Engineer: The target is a DUF4878 domain-containing protein from Bacteroidales.

Target sequence: MANYATNIFHARTENKTDLDKIEAFLDDTFSEFTNRYGDSVDAEFSSRWVYPEEEIKKLVESLEDKDKVYIKILTYEFEDEYVSFRIFSQGEWKVKLVTE

Starting minibinder: SLEFFRRVMREFKNKIDKIHERKKELKGIEDEEERERRYRELMEEAKEVMAETAELLAEKIDELTEEEKEEILEQLKEGLKKLAQ

Analyst: Every structure and every effect on binding here is a computational prediction, not a measurement.

Engineer: The binder's K77 rests against the target's E81. Suppose someone swaps in K77W. Is that an upgrade?

Analyst: No, a large predicted downgrade, so the starting design remains our template. The variant has no reliable placement on the target. Perhaps a bulky, uncharged ring is a poor substitute for a flexible positive chain beside an acid.

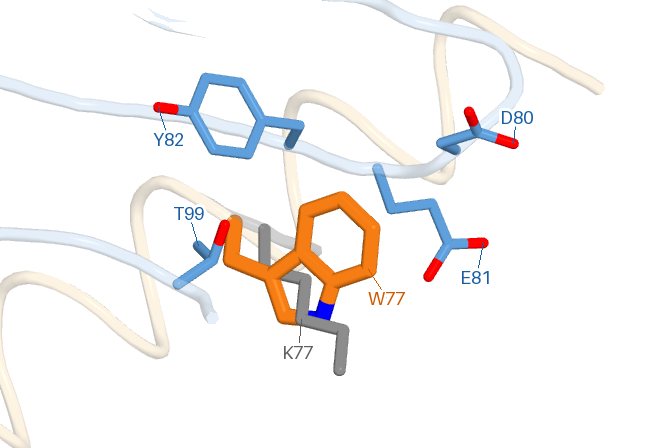
K77W, overlaid on the earlier pose, with the old side chain gray, the new one orange, and target D80, E81, Y82 and T99 blue. These views use one predicted model apiece and draw its polar contacts as dashes; the description keeps to bonds found in a majority of the models.

Engineer: Binder E55 only grazes target K72. Is my colleague right that E55D binds more poorly?

Analyst: No, it is predicted to bind much more strongly, and it becomes the template. D55 forms a salt bridge with that lysine. Both acids carry the same charge, so the shorter side chain probably positions it better.

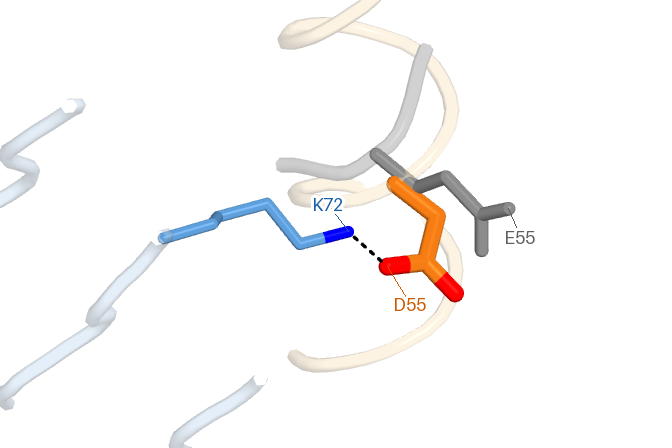
E55D beside target K72.

Engineer: Should I expect E70M, L73A, K77R and A84T together to leave binding intact? Binder E70 has no steady contact, L73 touches target V83, L97, V98 and T99, K77 meets target E81, and A84 meets target F78.

Analyst: Expect a large change for the worse. R77 gains a salt bridge to target E81 and T84 adds target E79, but A73 keeps only target L97, and M70 stays out of contact. Lost leucine packing may outweigh the gains, though no replacement is isolated.

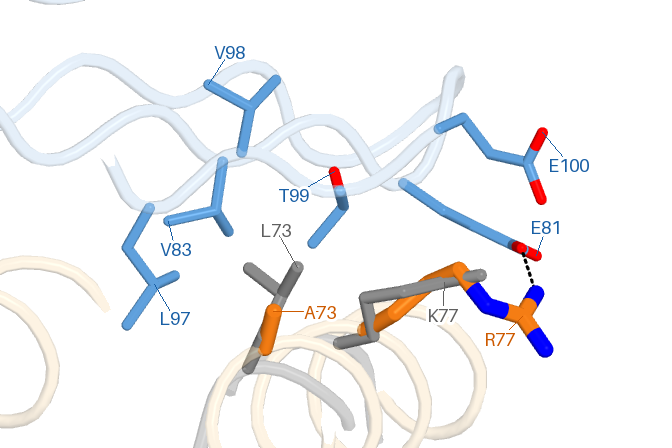
L73A and K77R with target E81, V83, L97, V98 and T99.

Engineer: Binder K47 packs against target E44 and forms a salt bridge with it. Is K47S likely to strengthen binding?

Analyst: No, it is predicted to weaken it greatly. Serine makes a hydrogen bond to target Y76, which apparently cannot make up for the lysine's reach and charge pairing.

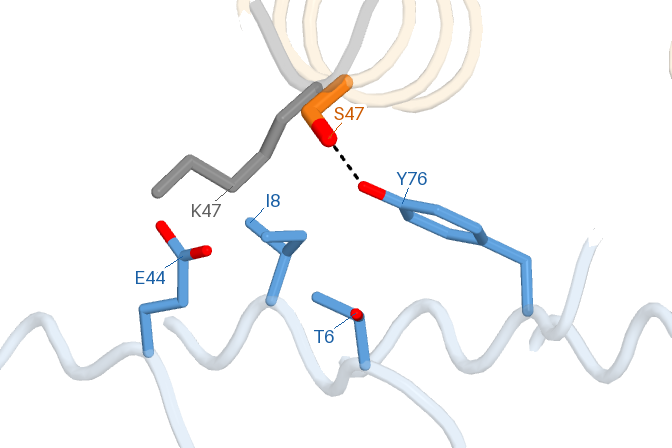
K47S with target I8, E44 and Y76.

Engineer: Would A46G, L73Q, L80E and K81S be an upgrade? Binder A46 brushes target F78, L73 covers target V83 and L97 through T99, L80 touches target Y76, F78, E81 and V83, and K81 meets target E81.

Analyst: No, a steep predicted downgrade, with no dependable pose to read contacts from. Making two packing leucines polar, one of them acidic beside target E81, is a plausible cause.

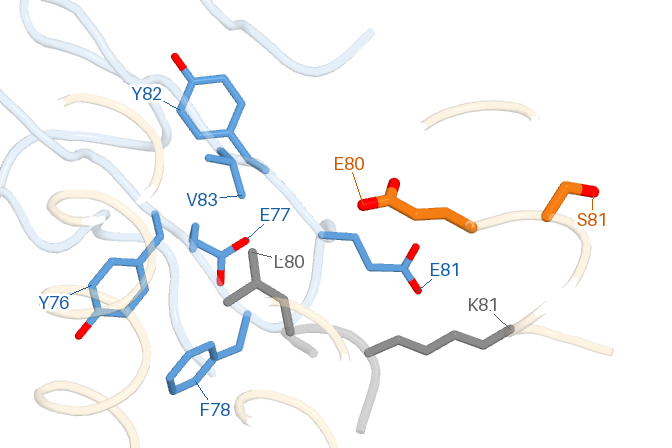
L80E and K81S, overlaid on the earlier pose, with target Y76, F78, E81 and V83.

Engineer: Binder L76 leans on target V83. My colleague thinks L76I binds more poorly. Is that true?

Analyst: Yes, the prediction agrees. I76 still touches that valine, but binder L73 loses its contact with it. Isoleucine branches nearer the backbone, which may disturb the neighboring packing.

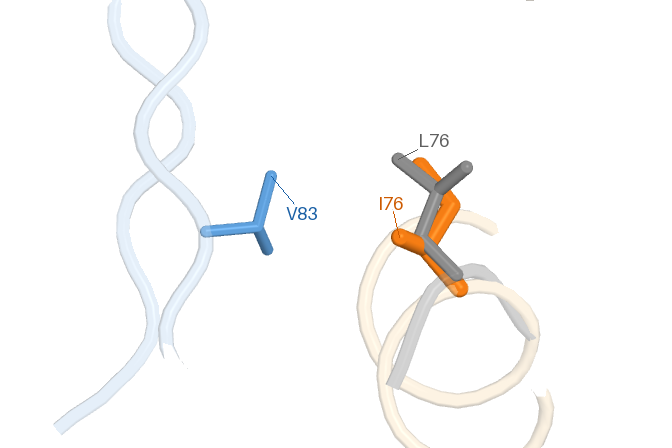
L76I beside target V83.

Engineer: Should I expect A54F, K60P, L80M and K81R to change binding? Binder A54 touches target L74 and F85, K60 has no steady partner, L80 lies against target Y76, F78, E81 and V83, and K81 meets target E81.

Analyst: Expect a change for the better, and all four join D55 in the template. F54 spans target L74, V83, F85 and L97, plausibly filling out a hydrophobic patch on the strands. M80 trades target Y76 for Y82, and R81 adds a salt bridge to target E81. P60 makes no steady contact, and proline usually strains a helix. The credit belongs to the set.

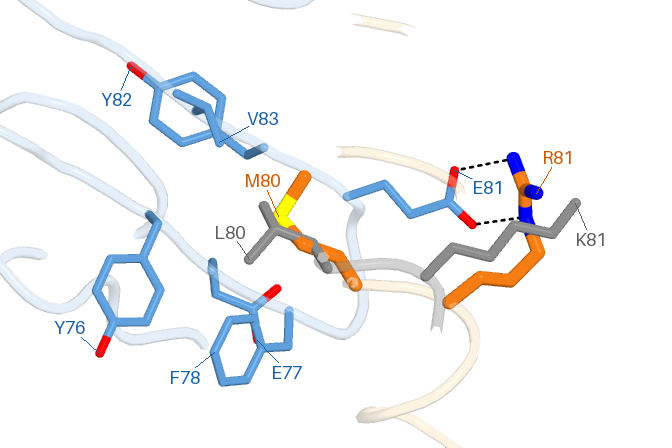
L80M and K81R with target Y76, F78, E81, Y82 and V83.

Engineer: Are M43H, D55E, M80L and R81K likely to strengthen binding? Binder M43 touches target F78, M80 touches target F78 and E81 through V83, and D55 and R81 pair with target K72 and E81.

Analyst: No, they are predicted to weaken it sharply. K81 loses the salt bridge, while the other three keep their partners, including E55's bridge. The lost pairing may contribute, but the contacts hardly explain so large a drop.

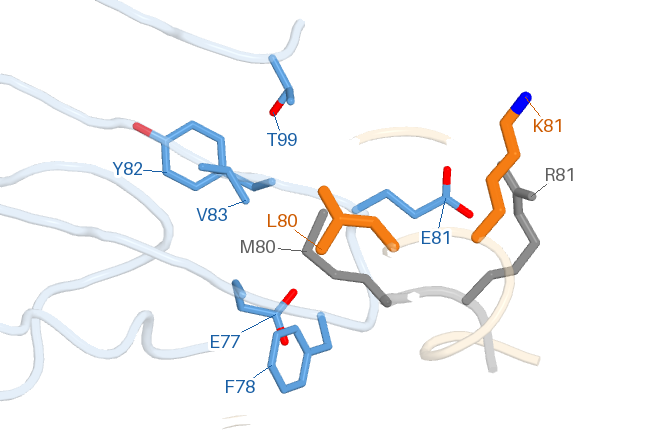
M80L and R81K with target F78, E81, Y82 and V83.

Engineer: Binder K77 now touches target E81 and T99. Suppose K77R goes in alone. Is that an upgrade?

Analyst: No, more of a wash in the prediction, so lysine stays. R77 keeps target E81 but loses T99, and the binder's E44 comes close to the target's like-charged E44. Either long, positive side chain seems to suit position 77.

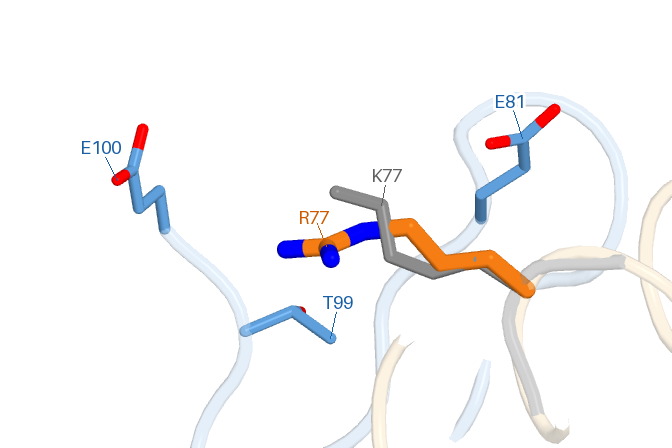
K77R with target E81, T99 and E100.

Engineer: My colleague expects poorer binding from F54A, D55E, M80L and R81K. Binder F54 covers the hydrophobic patch, M80 sits by target F78 and V83, and D55 and R81 make their salt bridges. What is your opinion?

Analyst: Predicted binding is indeed poorer, by a wide margin. A54 no longer reaches target V83 or L97, both bridges disappear, and binder A58 comes off target F85. This is the starting sequence plus K60P, so the proline alone apparently cannot sustain the gains.

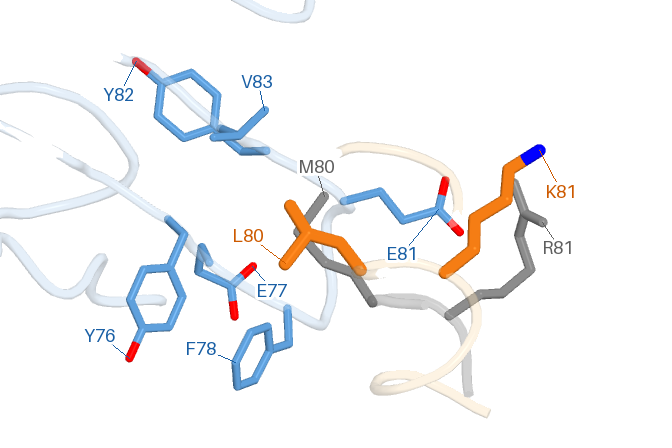
M80L and R81K with target Y76, F78, E81 and V83.

Engineer: Should I expect F54H to leave binding intact, given that binder F54 touches target L74, V83, F85 and L97?

Analyst: Yes, about intact in the model, and the template keeps F54. The contacts differ considerably, though. H54 packs against target I8, H10, K72, I73 and L74, and hydrogen-bonds to the backbone of I8 and K72, while binder K47 loses its bridge to target E44. New polar bonds may offset what is lost.

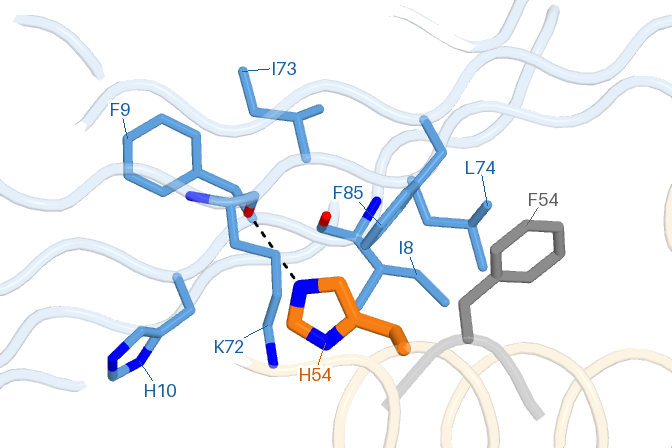
F54H with target I8, H10, K72, I73, L74 and F85.

Engineer: Binder M80 contacts target F78, E81, Y82 and V83. Is M80L alone likely to strengthen binding?

Analyst: No, it is predicted to weaken it. Leucine keeps the same partners, but binder M50 loses target F78. Unbranched, flexible methionine may let its neighbors settle better around that loop residue.

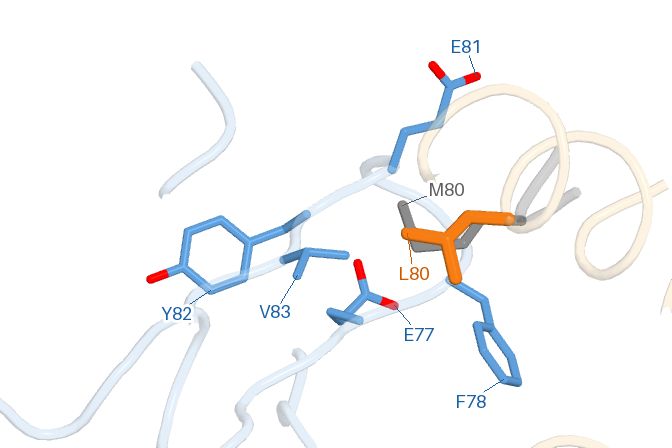
M80L with target F78, E81, Y82 and V83.

Engineer: Suppose someone swaps in A46S, A51L, F54T and A58S. Binder A46 touches target F78, A51 skims target I8 and L74, F54 covers the hydrophobic patch, and A58 touches target F85. Is that an upgrade?

Analyst: No, a large predicted downgrade. S46 keeps its partner and L51 packs against target I8, but T54 gives up target V83 and L97, and S58 only grazes target F85 and nearby residues. Small polar groups probably cover this greasy surface poorly, though the effects cannot be separated.

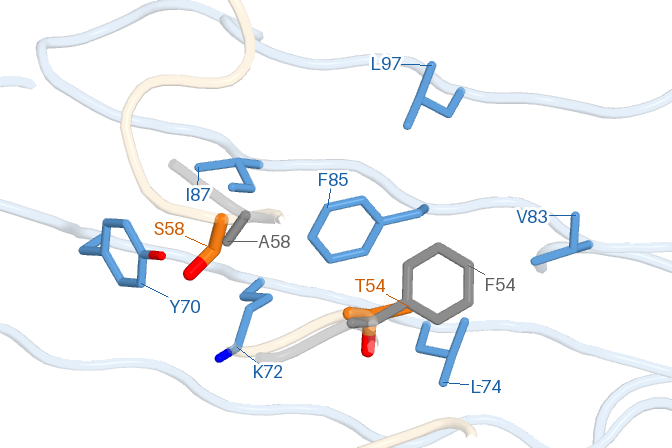
F54T and A58S with target L74, V83, F85 and L97.

Engineer: Binder M50 touches target Y76 and F78, and A51, F54 and A58 sit as just described. Does the variant with M50I, A51V, F54L and A58V bind more poorly, as my colleague thinks?

Analyst: Yes, far more poorly by prediction. V51 and V58 touch target I8 and F85 respectively, but I50 loses target Y76, and L54 misses target V83 and L97. All four replacements are hydrophobic, which suggests that shape and reach matter too.

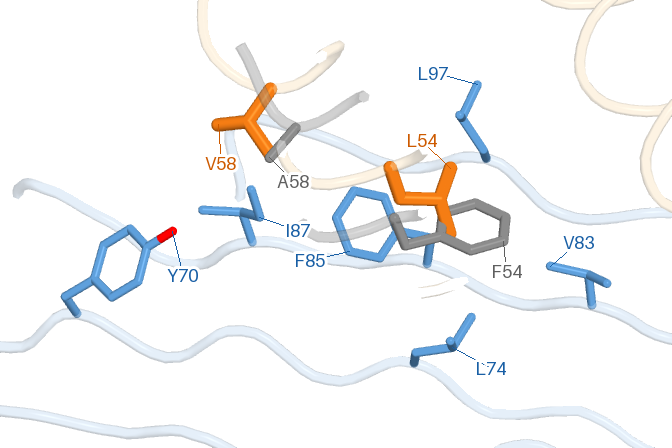
F54L and A58V with target L74, V83, F85 and L97.

Engineer: Binder A46 rests on target F78. Should I expect A46G to leave binding intact or change it?

Analyst: Expect a change for the worse. Glycine makes no lasting target contact. Removing the methyl group probably costs packing against the ring and may also loosen the second helix.

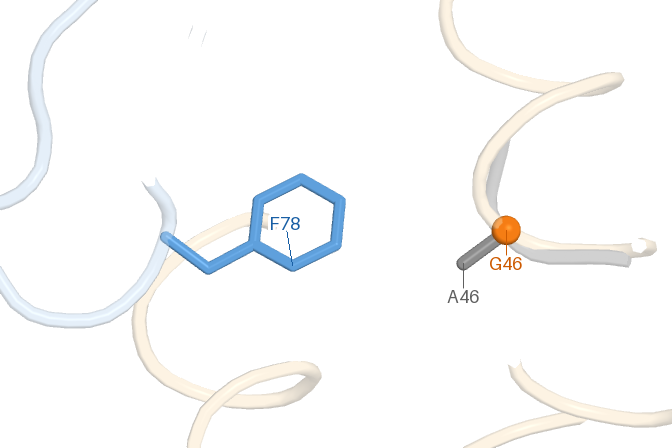
A46G beside target F78.

Engineer: Are A46E, D55S, L73A and A84S likely to strengthen binding? Binder A46 touches target F78, D55 pairs with target K72, L73 covers target L97 through T99, and A84 brushes target F78 and E79.

Analyst: No, they are predicted to weaken it. E46 and S84 both pack against the target's F78 loop, but S55 has a hydrogen bond in place of the salt bridge, and A73 scarcely reaches target L97 and T99. Either loss could contribute.

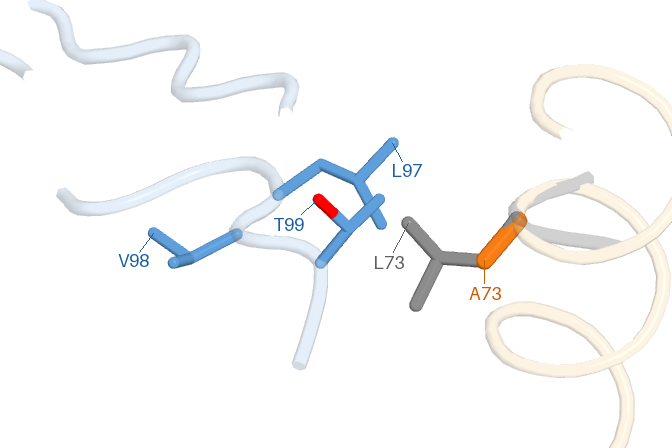
L73A with target L97, V98 and T99.

Engineer: F5, in the binder's first helix, has no steady contact with the target. Would swapping in F5V be an upgrade?

Analyst: Yes, a predicted upgrade, and it enters the template. V5 has no steady target contact either, so the contacts do not explain it. An indirect effect on helix packing is only a guess.

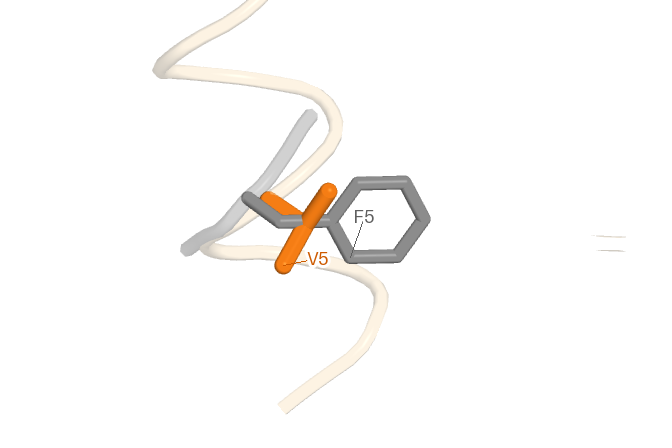
F5V, with no target residue near enough to be drawn.

Engineer: On this template, binder K77 still touches target E81 and T99. Is my colleague right that K77R binds more poorly here?

Analyst: No, predicted binding is comparable, and lysine stays. Arginine again keeps target E81 and loses T99, suggesting that the threonine contact matters little.

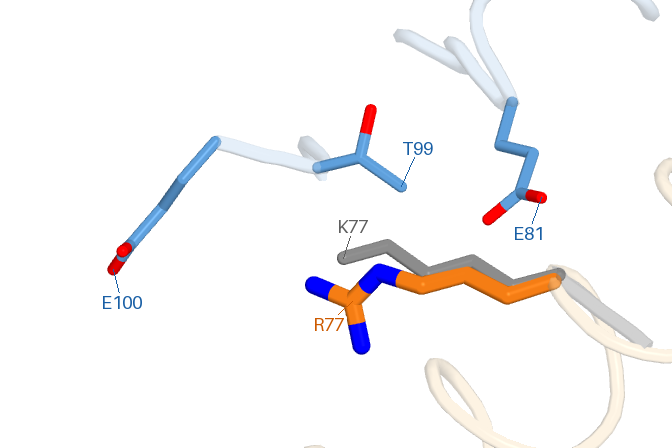
K77R with target E81, T99 and E100.

Engineer: Which design comes out best overall?

Analyst: The one carrying F5V, A54F, E55D, K60P, L80M and K81R. It is predicted to bind far better than the start, with a confidently modelled interface.

Final sequence: SLEFVRRVMREFKNKIDKIHERKKELKGIEDEEERERRYRELMEEAKEVMAETFDLLAEPIDELTEEEKEEILEQLKEGMRKLAQ

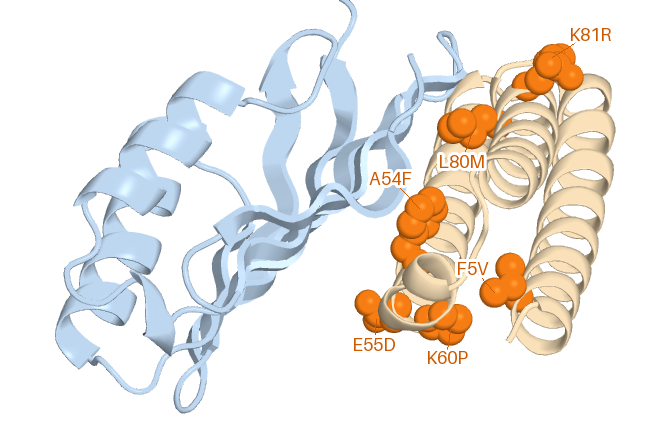
The final complex, with the target pale blue, the binder pale orange, and side chains that differ from the start as orange spheres.

Engineer: So what does this target want from a binder?

Analyst: The predictions favor close hydrophobic packing from the binder's second and third helices. Phenylalanine at 54 spans target L74, V83, F85 and L97, although histidine does comparably through different contacts. Binder M43, A46, M50, M80, L83 and A84 surround the target's loop residue F78. Single replacements support alanine over glycine at 46, methionine over leucine at 80, and leucine over isoleucine at 76.

They also favor complementary charges around that packing: aspartate at 55 for target K72, lysine at 47 for target E44, and lysine or arginine at 77 beside target E81. Support for the binder's R81, which pairs with that same glutamate, and L73, which covers target L97 and T99, comes only from combined replacements. Valine is favored at 5 for unclear reasons, and P60 has no demonstrated benefit of its own.

The predictions argue against tryptophan at 77, serine at 47 and, less directly, small side chains at 54 or 73 and polar replacements for the packing residues at 58, 73 and 80. Even conservative replacements deserve care, since side-chain length or branching alone can shift the predicted binding.